# Designing a nanobody against the response regulator ArlR

The site considered here on the bacterial response regulator ArlR poses a mixed chemical problem. Hydrophobic side chains on a helix lie beside exposed backbone near a strand edge, with acidic and basic residues close by. A binder has to cover the nonpolar surface while accommodating the polar groups around it.

Target sequence: MKKILLIEDERNLHKVLNDYLQGEEIEIISAFDGEEGIKKAKELKPDVVILDLVLPKIQGMDVLRELKKDEVTKHIPIIIFTNLHDFNAIQESVECGVNCYLLKSDYKIEDLLKRVKQVIK

Starting nanobody: QVQLVETGGGLVQTGGSLRLSCKASGRTLRYGTMGWFRQAPGKERDFVAKIILIVGITTYADSVKGRFTISRDNASNMVYLLMNNLKPEDTAVYYCAATRAVPVGGTGPEYFDYWGQGTQVTVSS

Predicted complex (target, then binder):
């Protein structure tokens, strides 16, 4: 059973992703803010993190930095899935070594899951 | 949709240089990635180079590092591959490729959504 941690404050995305994955050997772990995301990444050690950079409480870039520096989580693949269209966000994400950066305006849930499956094979 | 058109292929002597160009048209790729692949007869399509368009960060296959340079002109939607010190093993059809994503570590053809028709590069002894 593969585990996806989705760190995303929009609850509808969690529901849609769960609906798409019904009947698959993949479980969604939900986190609705950055604090919860970091905690669950460390405790549950998911196979991949899907991270929105725009989050309440702890900013998504700070979540990324924390996950990539911590020995427990630094090897977990991270896919950025966000509406943030920013030079600095893309540059820092690349430098931190995320697996992929996807813009929500360009990618639907099917496309996101295709990339996730490429990562967790 | 995105359309990609390559130009600049041809015949060149060992040690020579060529510059390939790729024009992108259609939907914008501003936050995406463009690159080059090549396919020799009887071989798989191999990664050559890619560039993340907004930040200009490049990645090269080991076989071309130091000899090839990928660059972009975002205003004209162009990507270039400057190929110096060409060798017979560089002979291939060169394909421009693009994706609207930023596949940071991914260099396989499966990471790219749009492809040109290719341009032939032949390096003679």
């Amino acid at each position: 059973m593969k585990k996806i941690l989705l760190i995303e404050d929009e609850r509808n995305l969690h529901k849609v992703l769960n609906d798409y994955l019904q009947g698959e050997e993949i479980e969604i772990i939900s986190a609705f803010d950055g604090e919860e995301g970091i905690k669950k990444a460390k405790e549950l050690k998911p196979d991949v993190v899907i991270l929105d950079l725009v989050l309440p409480k702890i900013q998504g870039m700070d979540v990324l930095r924390e996950l990539k520096k911590d020995e427990v989580t630094k090897h977990i693949p991270i896919i950025i899935f966000t509406n943030l269209h920013d030079f600095n966000a893309i540059q820092e994400s690349v430098e931190c070594g995320v697996n992929c950066y996807l813009l929500k305006s360009d990618y639907k849930i099917e496309d996101l899951l295709k990339r996730v499956k490429q990562v967790i094979k | 949709q995105v359309q990609l058109v390559e130009t600049g292929g041809g015949l060149v002597q060992t040690g020579g240089s060529l510059r390939l160009s790729c024009k992108a048209s259609g939907r914008t790729l501003r936050y995406g990635t463009m690159g080059w692949f090549r396919q020799a007869p009887g071989k798989e399509r191999d990664f050559v180079a890619k560039i993340i368009l907004i930040v200009g960060i490049t990645t090269y296959a080991d076989s071309v590092k130091g000899r090839f340079t990928i660059s972009r002109d975002n205003a004209s939607n162009m990507v270039y591959l400057l190929m110096n010190n060409l060798k017979p093993e560089d002979t291939a059809v060169y394909y421009c490729a693009a994706t609207r994503a930023v596949p940071v570590g991914g260099t396989g053809p499966e990471y790219f959504d749009y492809w040109g028709q290719g341009t032939q590069v032949t390096v003679s002894s």

Residues are numbered sequentially along each chain, without an antibody numbering scheme. All structures here are computed, and every statement about binding comes from a prediction rather than a measurement. Each trial mutates the parent sequence, meaning the best design so far, and is compared with it.

## 1. Position 52 in CDR2

The first mutation is I to W at position 52, where the binder's isoleucine packs against V94 on a target helix. Predicted affinity falls sharply, and the mutation is discarded. No reliable pose emerges, so the new contacts are unknown. The indole ring may be too large for the space beside the helix.

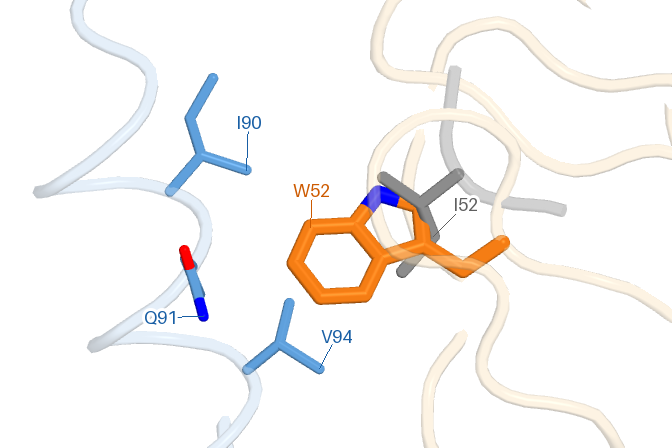
I to W at binder position 52 near target I90, Q91 and V94, with the old side chain gray, the new one orange and target residues blue. Only one of the repeated predictions is pictured each time, with dashes for its possible hydrogen bonds; the text follows the consensus of the predictions, so the two can differ.

## 2. Position 101 in CDR3

Binder A101 rests against target Y107 and hydrogen-bonds to it through the backbone. With A to L at position 101, the design ranks worse, so alanine stays. Again the model cannot place the binder with confidence. Plausibly, a larger side chain hinders the loop's close approach to Y107.

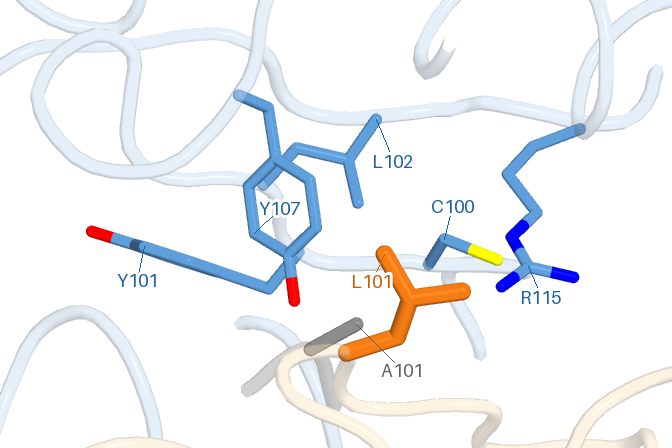
A to L at binder position 101, with target Y101, L102, Y107 and R115.

## 3. Position 52 in CDR2

I to M at position 52 offers target V94 a flexible, unbranched partner in place of isoleucine. This variant is predicted to bind worse and is dropped. Methionine still packs on V94, and binder E110 gains contact with target Q118, so the contacts do not explain the decline. Taken with tryptophan, the result suggests that isoleucine's compact, branched shape matters.

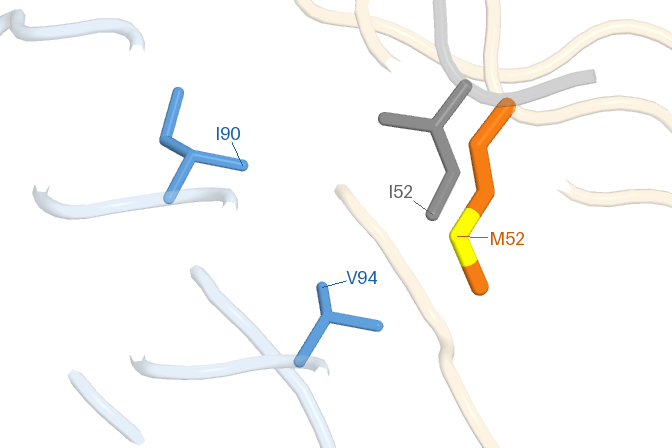
I to M at binder position 52, with target I90 and V94.

## 4. Position 57 in CDR2

Binder I57 also leans on target V94, and the mutation is I to T at position 57. The modelled interface improves, making this the new parent sequence. Threonine keeps the V94 contact. Elsewhere, binder E110 packs on target Q118, while binder T99 loses its hydrogen bond to target R115. A smaller, more polar branched residue may suit the edge of the hydrophobic patch.

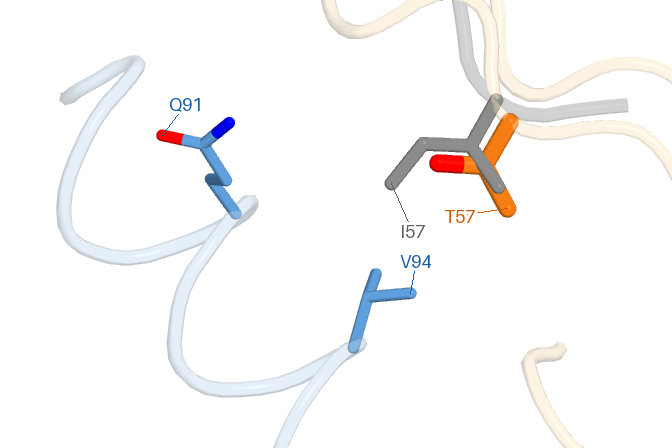
I to T at binder position 57, with target Q91 and V94.

## 5. Position 105 in CDR3

Binder G105 makes a backbone-to-backbone hydrogen bond with target N99. After G to N at position 105, predicted affinity is essentially unchanged, and glycine is retained. The asparagine only grazes target G97, V98 and N99, and the backbone bond is absent. A side chain seems tolerated here, with no net benefit in this setting.

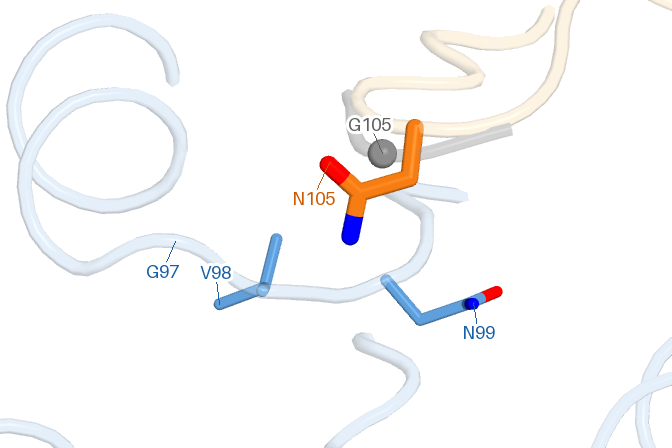
G to N at binder position 105, with target G97, V98 and N99.

## 6. Positions 100, 101 and 105

This trial combines R to Q at position 100, A to L at position 101 and G to I at position 105. In the parent sequence, R100 forms a salt bridge with target D106, A101 lies against target Y107, and G105 bonds to the backbone of target N99. The combination ranks worse and is set aside.

Glutamine touches D106 and Y107 but cannot form a salt bridge. Leucine reaches target L102, Y107 and R115, while isoleucine packs on N99 without the backbone bond. Binder V102 loses its backbone bond to target Y101 and its packing on I90, and binder T57 leaves target V94. The extra bulk may displace the loop. Leucine was unfavorable alone, but the blame here cannot be apportioned.

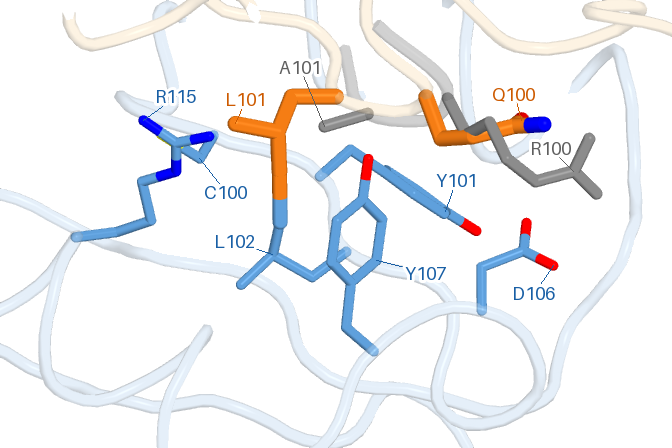
A to L at binder position 101 and R to Q at position 100, with target L102, D106, Y107 and R115.

## 7. Positions 99, 101 and 113

The mutations are T to Y at position 99, A to M at position 101 and D to A at position 113. All three original binder residues hydrogen-bond to target Y107, A101 through its backbone. Together the changes are predicted to weaken binding greatly, and none is kept. There is no trustworthy pose to inspect. Crowding around Y107 and the loss of polar partners are both possible causes.

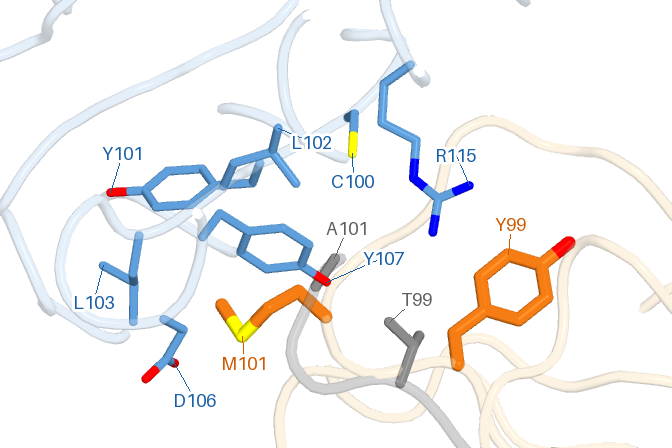
A to M at binder position 101 and T to Y at position 99, with target Y101, D106, Y107 and R115.

## 8. Position 102 in CDR3

Binder V102 packs on target I90 and Y101 and pairs with the backbone of Y101. V to I at position 102 adds one carbon. The design ranks about the same, so the parent sequence stands. Isoleucine preserves all of these contacts. Binder T99 regains its bond to target R115, but binder G105, E110 and Y111 lose contacts with target N99, Q118 and R115, respectively. The gains and losses may cancel.

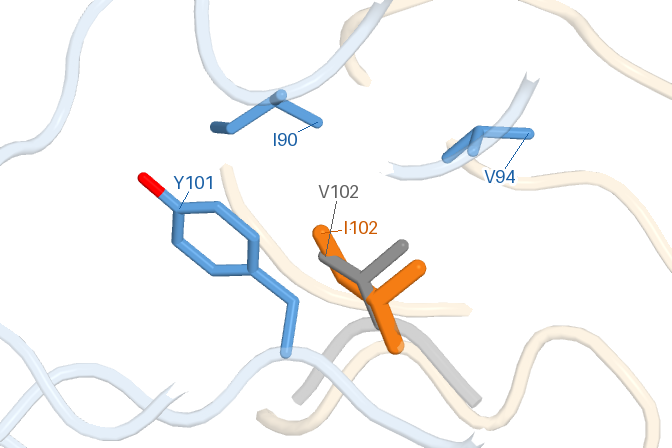
V to I at binder position 102, with target I90, V94 and Y101.

## 9. Positions 103, 105 and 111

Here the mutations are P to I at position 103, G to N at position 105 and Y to R at position 111. Binder P103 only brushes target N99, C100 and R115, and G105 pairs with the N99 backbone. Binder Y111 packs on target R115 and bonds to it through the backbone. Predicted affinity rises, and all three mutations enter the parent sequence.

Binder I103 remains peripheral. N105 keeps the backbone pairing and adds hydrogen bonds to the backbone of target G97 and V98, a natural role for an amide. R111 bonds to target N99 and retains the backbone bond to R115. Binder T99 recovers its bond to R115, while D113 loses its bond to target Y107. Since asparagine alone was neutral, removing proline may let the loop settle differently, but no single mutation can take the credit.

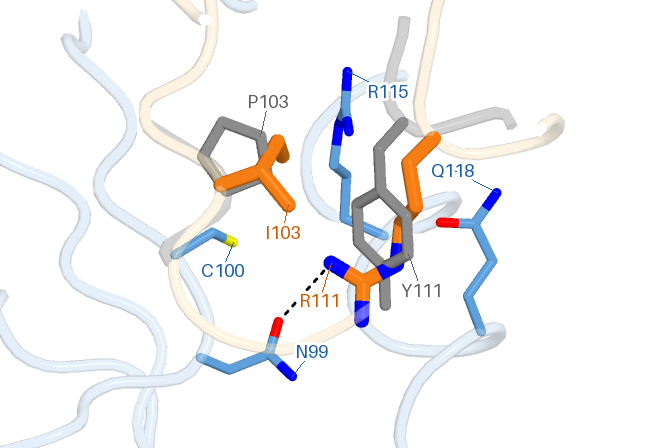
Y to R at binder position 111 and P to I at position 103, with target N99, C100, R115 and Q118.

## 10. Position 102 in CDR3

V to I at position 102 is tried in the altered loop, where valine still contacts target I90 and Y101. The design is predicted to bind better and becomes the parent sequence. Isoleucine makes the same contacts, while new hydrogen bonds join binder Y31 to target H85 and the backbone of binder E110 to target Q118. This mutation was neutral earlier, so its value apparently depends on the surrounding loop.

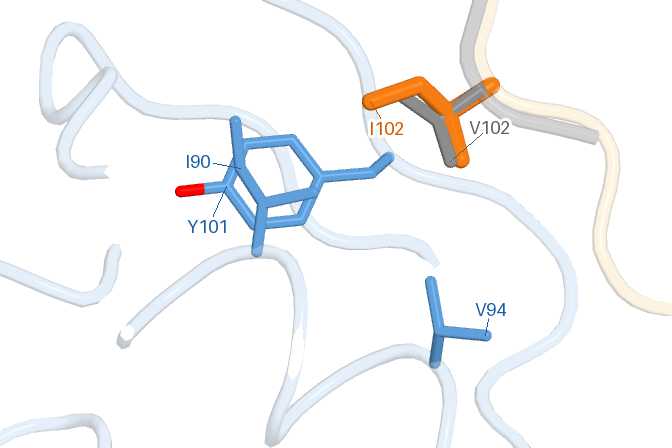
V to I at binder position 102, beside target I90, V94 and Y101.

## 11. Position 99 in CDR3

Binder T99 hydrogen-bonds to target R115. With T to N at position 99, the modelled interface deteriorates, and threonine stays. The asparagine bonds to target Y107 instead, and two other hydrogen bonds disappear: binder Y31 to target H85, and binder R111 to target Q118. Losing threonine's branched shape may shift the base of the loop.

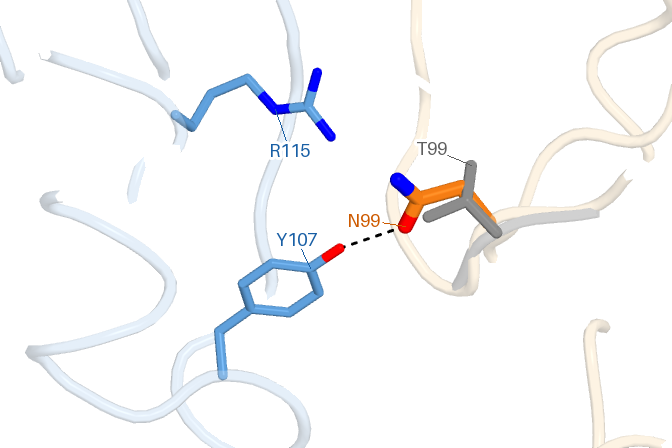
T to N at binder position 99, with target Y107 and R115.

## 12. Position 111 in CDR3

R to Y at position 111 restores the starting residue. The arginine hydrogen-bonds to target N99 and Q118 and, through its backbone, to R115, whose positive charge lies near its own. Predicted binding holds steady, and arginine remains. Tyrosine keeps the backbone bond and packs on Q118. Binder V104 gains contact with target N99, while N105 loses its bond to target V98. Arginine therefore seems unlikely to explain the gain in trial 9 by itself.

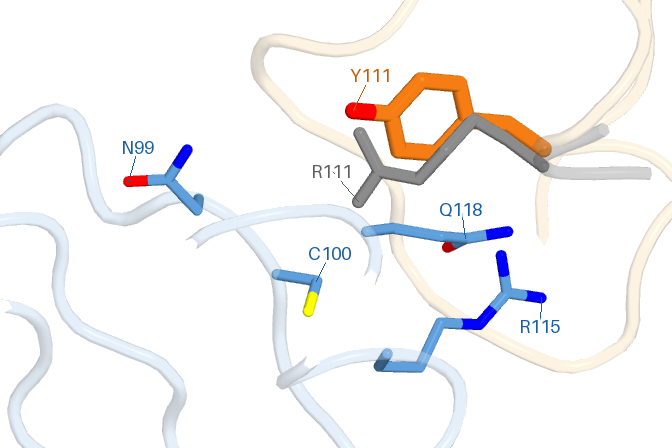
R to Y at binder position 111, with target N99, R115 and Q118.

## 13. Position 100 in CDR3

Binder R100 packs against target D106 and forms a salt bridge with it. R to Y at position 100 is predicted to weaken binding, so it is not carried forward. Tyrosine packs on target D106 and Y107, and binder R27 takes up a salt bridge with D106, while R111 loses its bond to target Q118. Neither the ring nor the substitute bridge appears to replace a positive charge at this position.

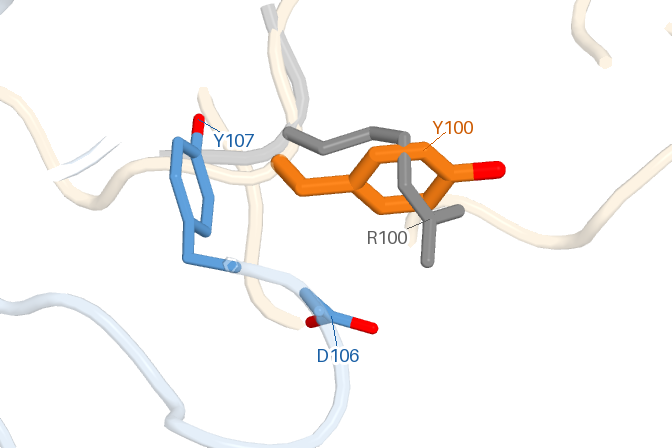
R to Y at binder position 100, with target D106 and Y107.

## 14. Position 31 in CDR1

The mutation is Y to W at position 31. The binder's tyrosine packs on target H85, I90 and L103 and hydrogen-bonds to H85. Predicted affinity falls, and tyrosine is kept. Tryptophan touches only I90, which binder I54 no longer reaches. Binder R27 and V104 gain contacts with target D106 and G97, apparently without compensating. The larger ring probably fits this spot poorly, and it lacks tyrosine's hydroxyl.

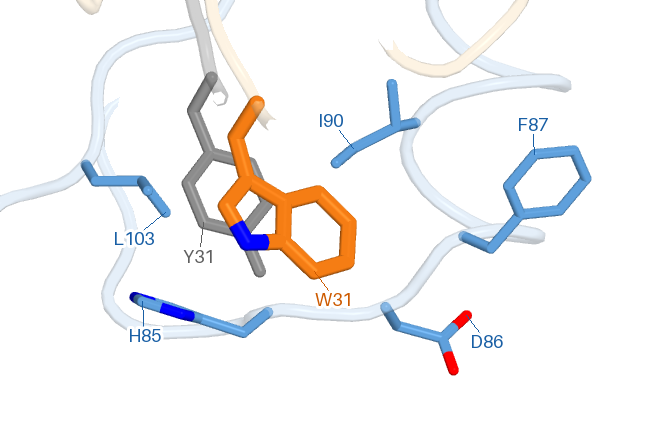
Y to W at binder position 31, with target H85, F87, I90 and L103.

## 15. Position 111 in CDR3

R to P at position 111 removes the binder side chain that bonds to target N99 and Q118. The design ranks level with the parent sequence, which stays unchanged. Proline preserves the backbone bond to target R115, while binder N105 trades its bond to target V98 for packing on N99. Three very different residues perform alike here, suggesting that the backbone matters more than the side chain.

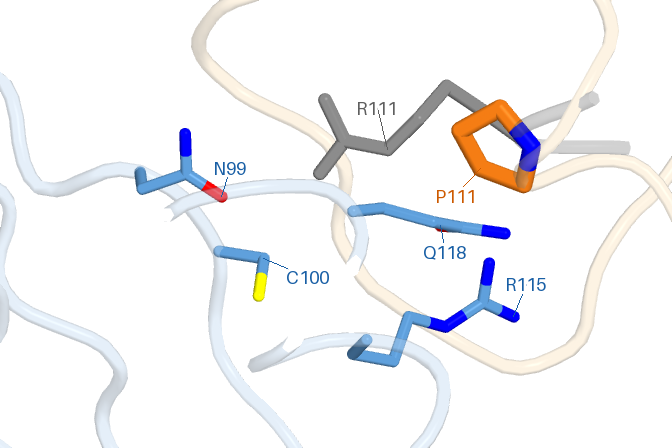
R to P at binder position 111, with target N99, R115 and Q118.

## 16. Position 99 in CDR3

T to V at position 99 puts a methyl in place of the binder hydroxyl that bonds to target R115. The design ranks better, and valine is adopted. It makes only slight contact with target Y107 and R115, and binder A101 loses its backbone bond to Y107, so the contacts do not account for the gain. Given the results with asparagine and the tyrosine-containing combination, a small branched shape may matter more here than hydrogen bonding.

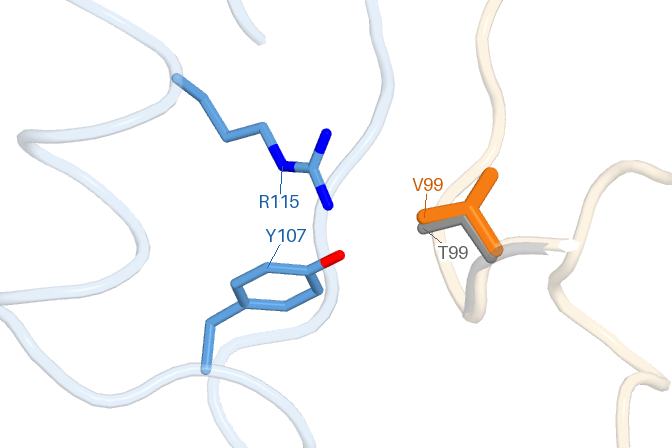
T to V at binder position 99, with target Y107 and R115.

## What ArlR wants from a binder

The best design comes from trial 16 and carries T57, V99, I102, I103, N105 and R111. It ranks far better than the starting nanobody, and its interface is predicted with confidence.

Final sequence: QVQLVETGGGLVQTGGSLRLSCKASGRTLRYGTMGWFRQAPGKERDFVAKIILIVGTTTYADSVKGRFTISRDNASNMVYLLMNNLKPEDTAVYYCAAVRAIIVNGTGPERFDYWGQGTQVTVSS

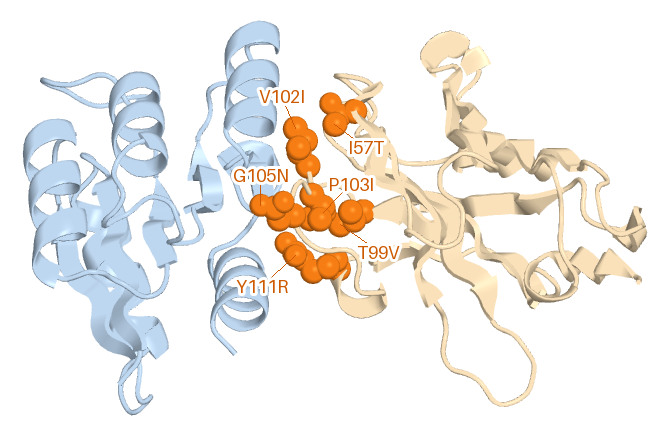
The final complex, with the target pale blue, the binder pale orange and side chains that differ from the start as orange spheres.

The predictions favor compact, branched side chains against the target helix bearing F87, I90, Q91 and V94. Binder I52, I54, V55, T57, I102 and V104 supply them, while Y31 spans target H85, I90 and L103. Backbone pairing secures CDR3, with binder I102 bonding to target Y101, and V104 and N105 to target N99. The N105 amide also engages the backbone of target G97 and V98.

Around the target's charged residues, the models favor arginine at binder position 100 opposite D106, alanine at 101 against Y107, and valine at 99. Binder D113 pairs with target K114 and R115, although it was never varied alone. Position 111 tolerates quite different side chains.

The changes to avoid, by these predictions, are tryptophan at binder position 31 or 52, methionine at 52, added bulk at 101, asparagine at 99 and loss of the positive charge at 100.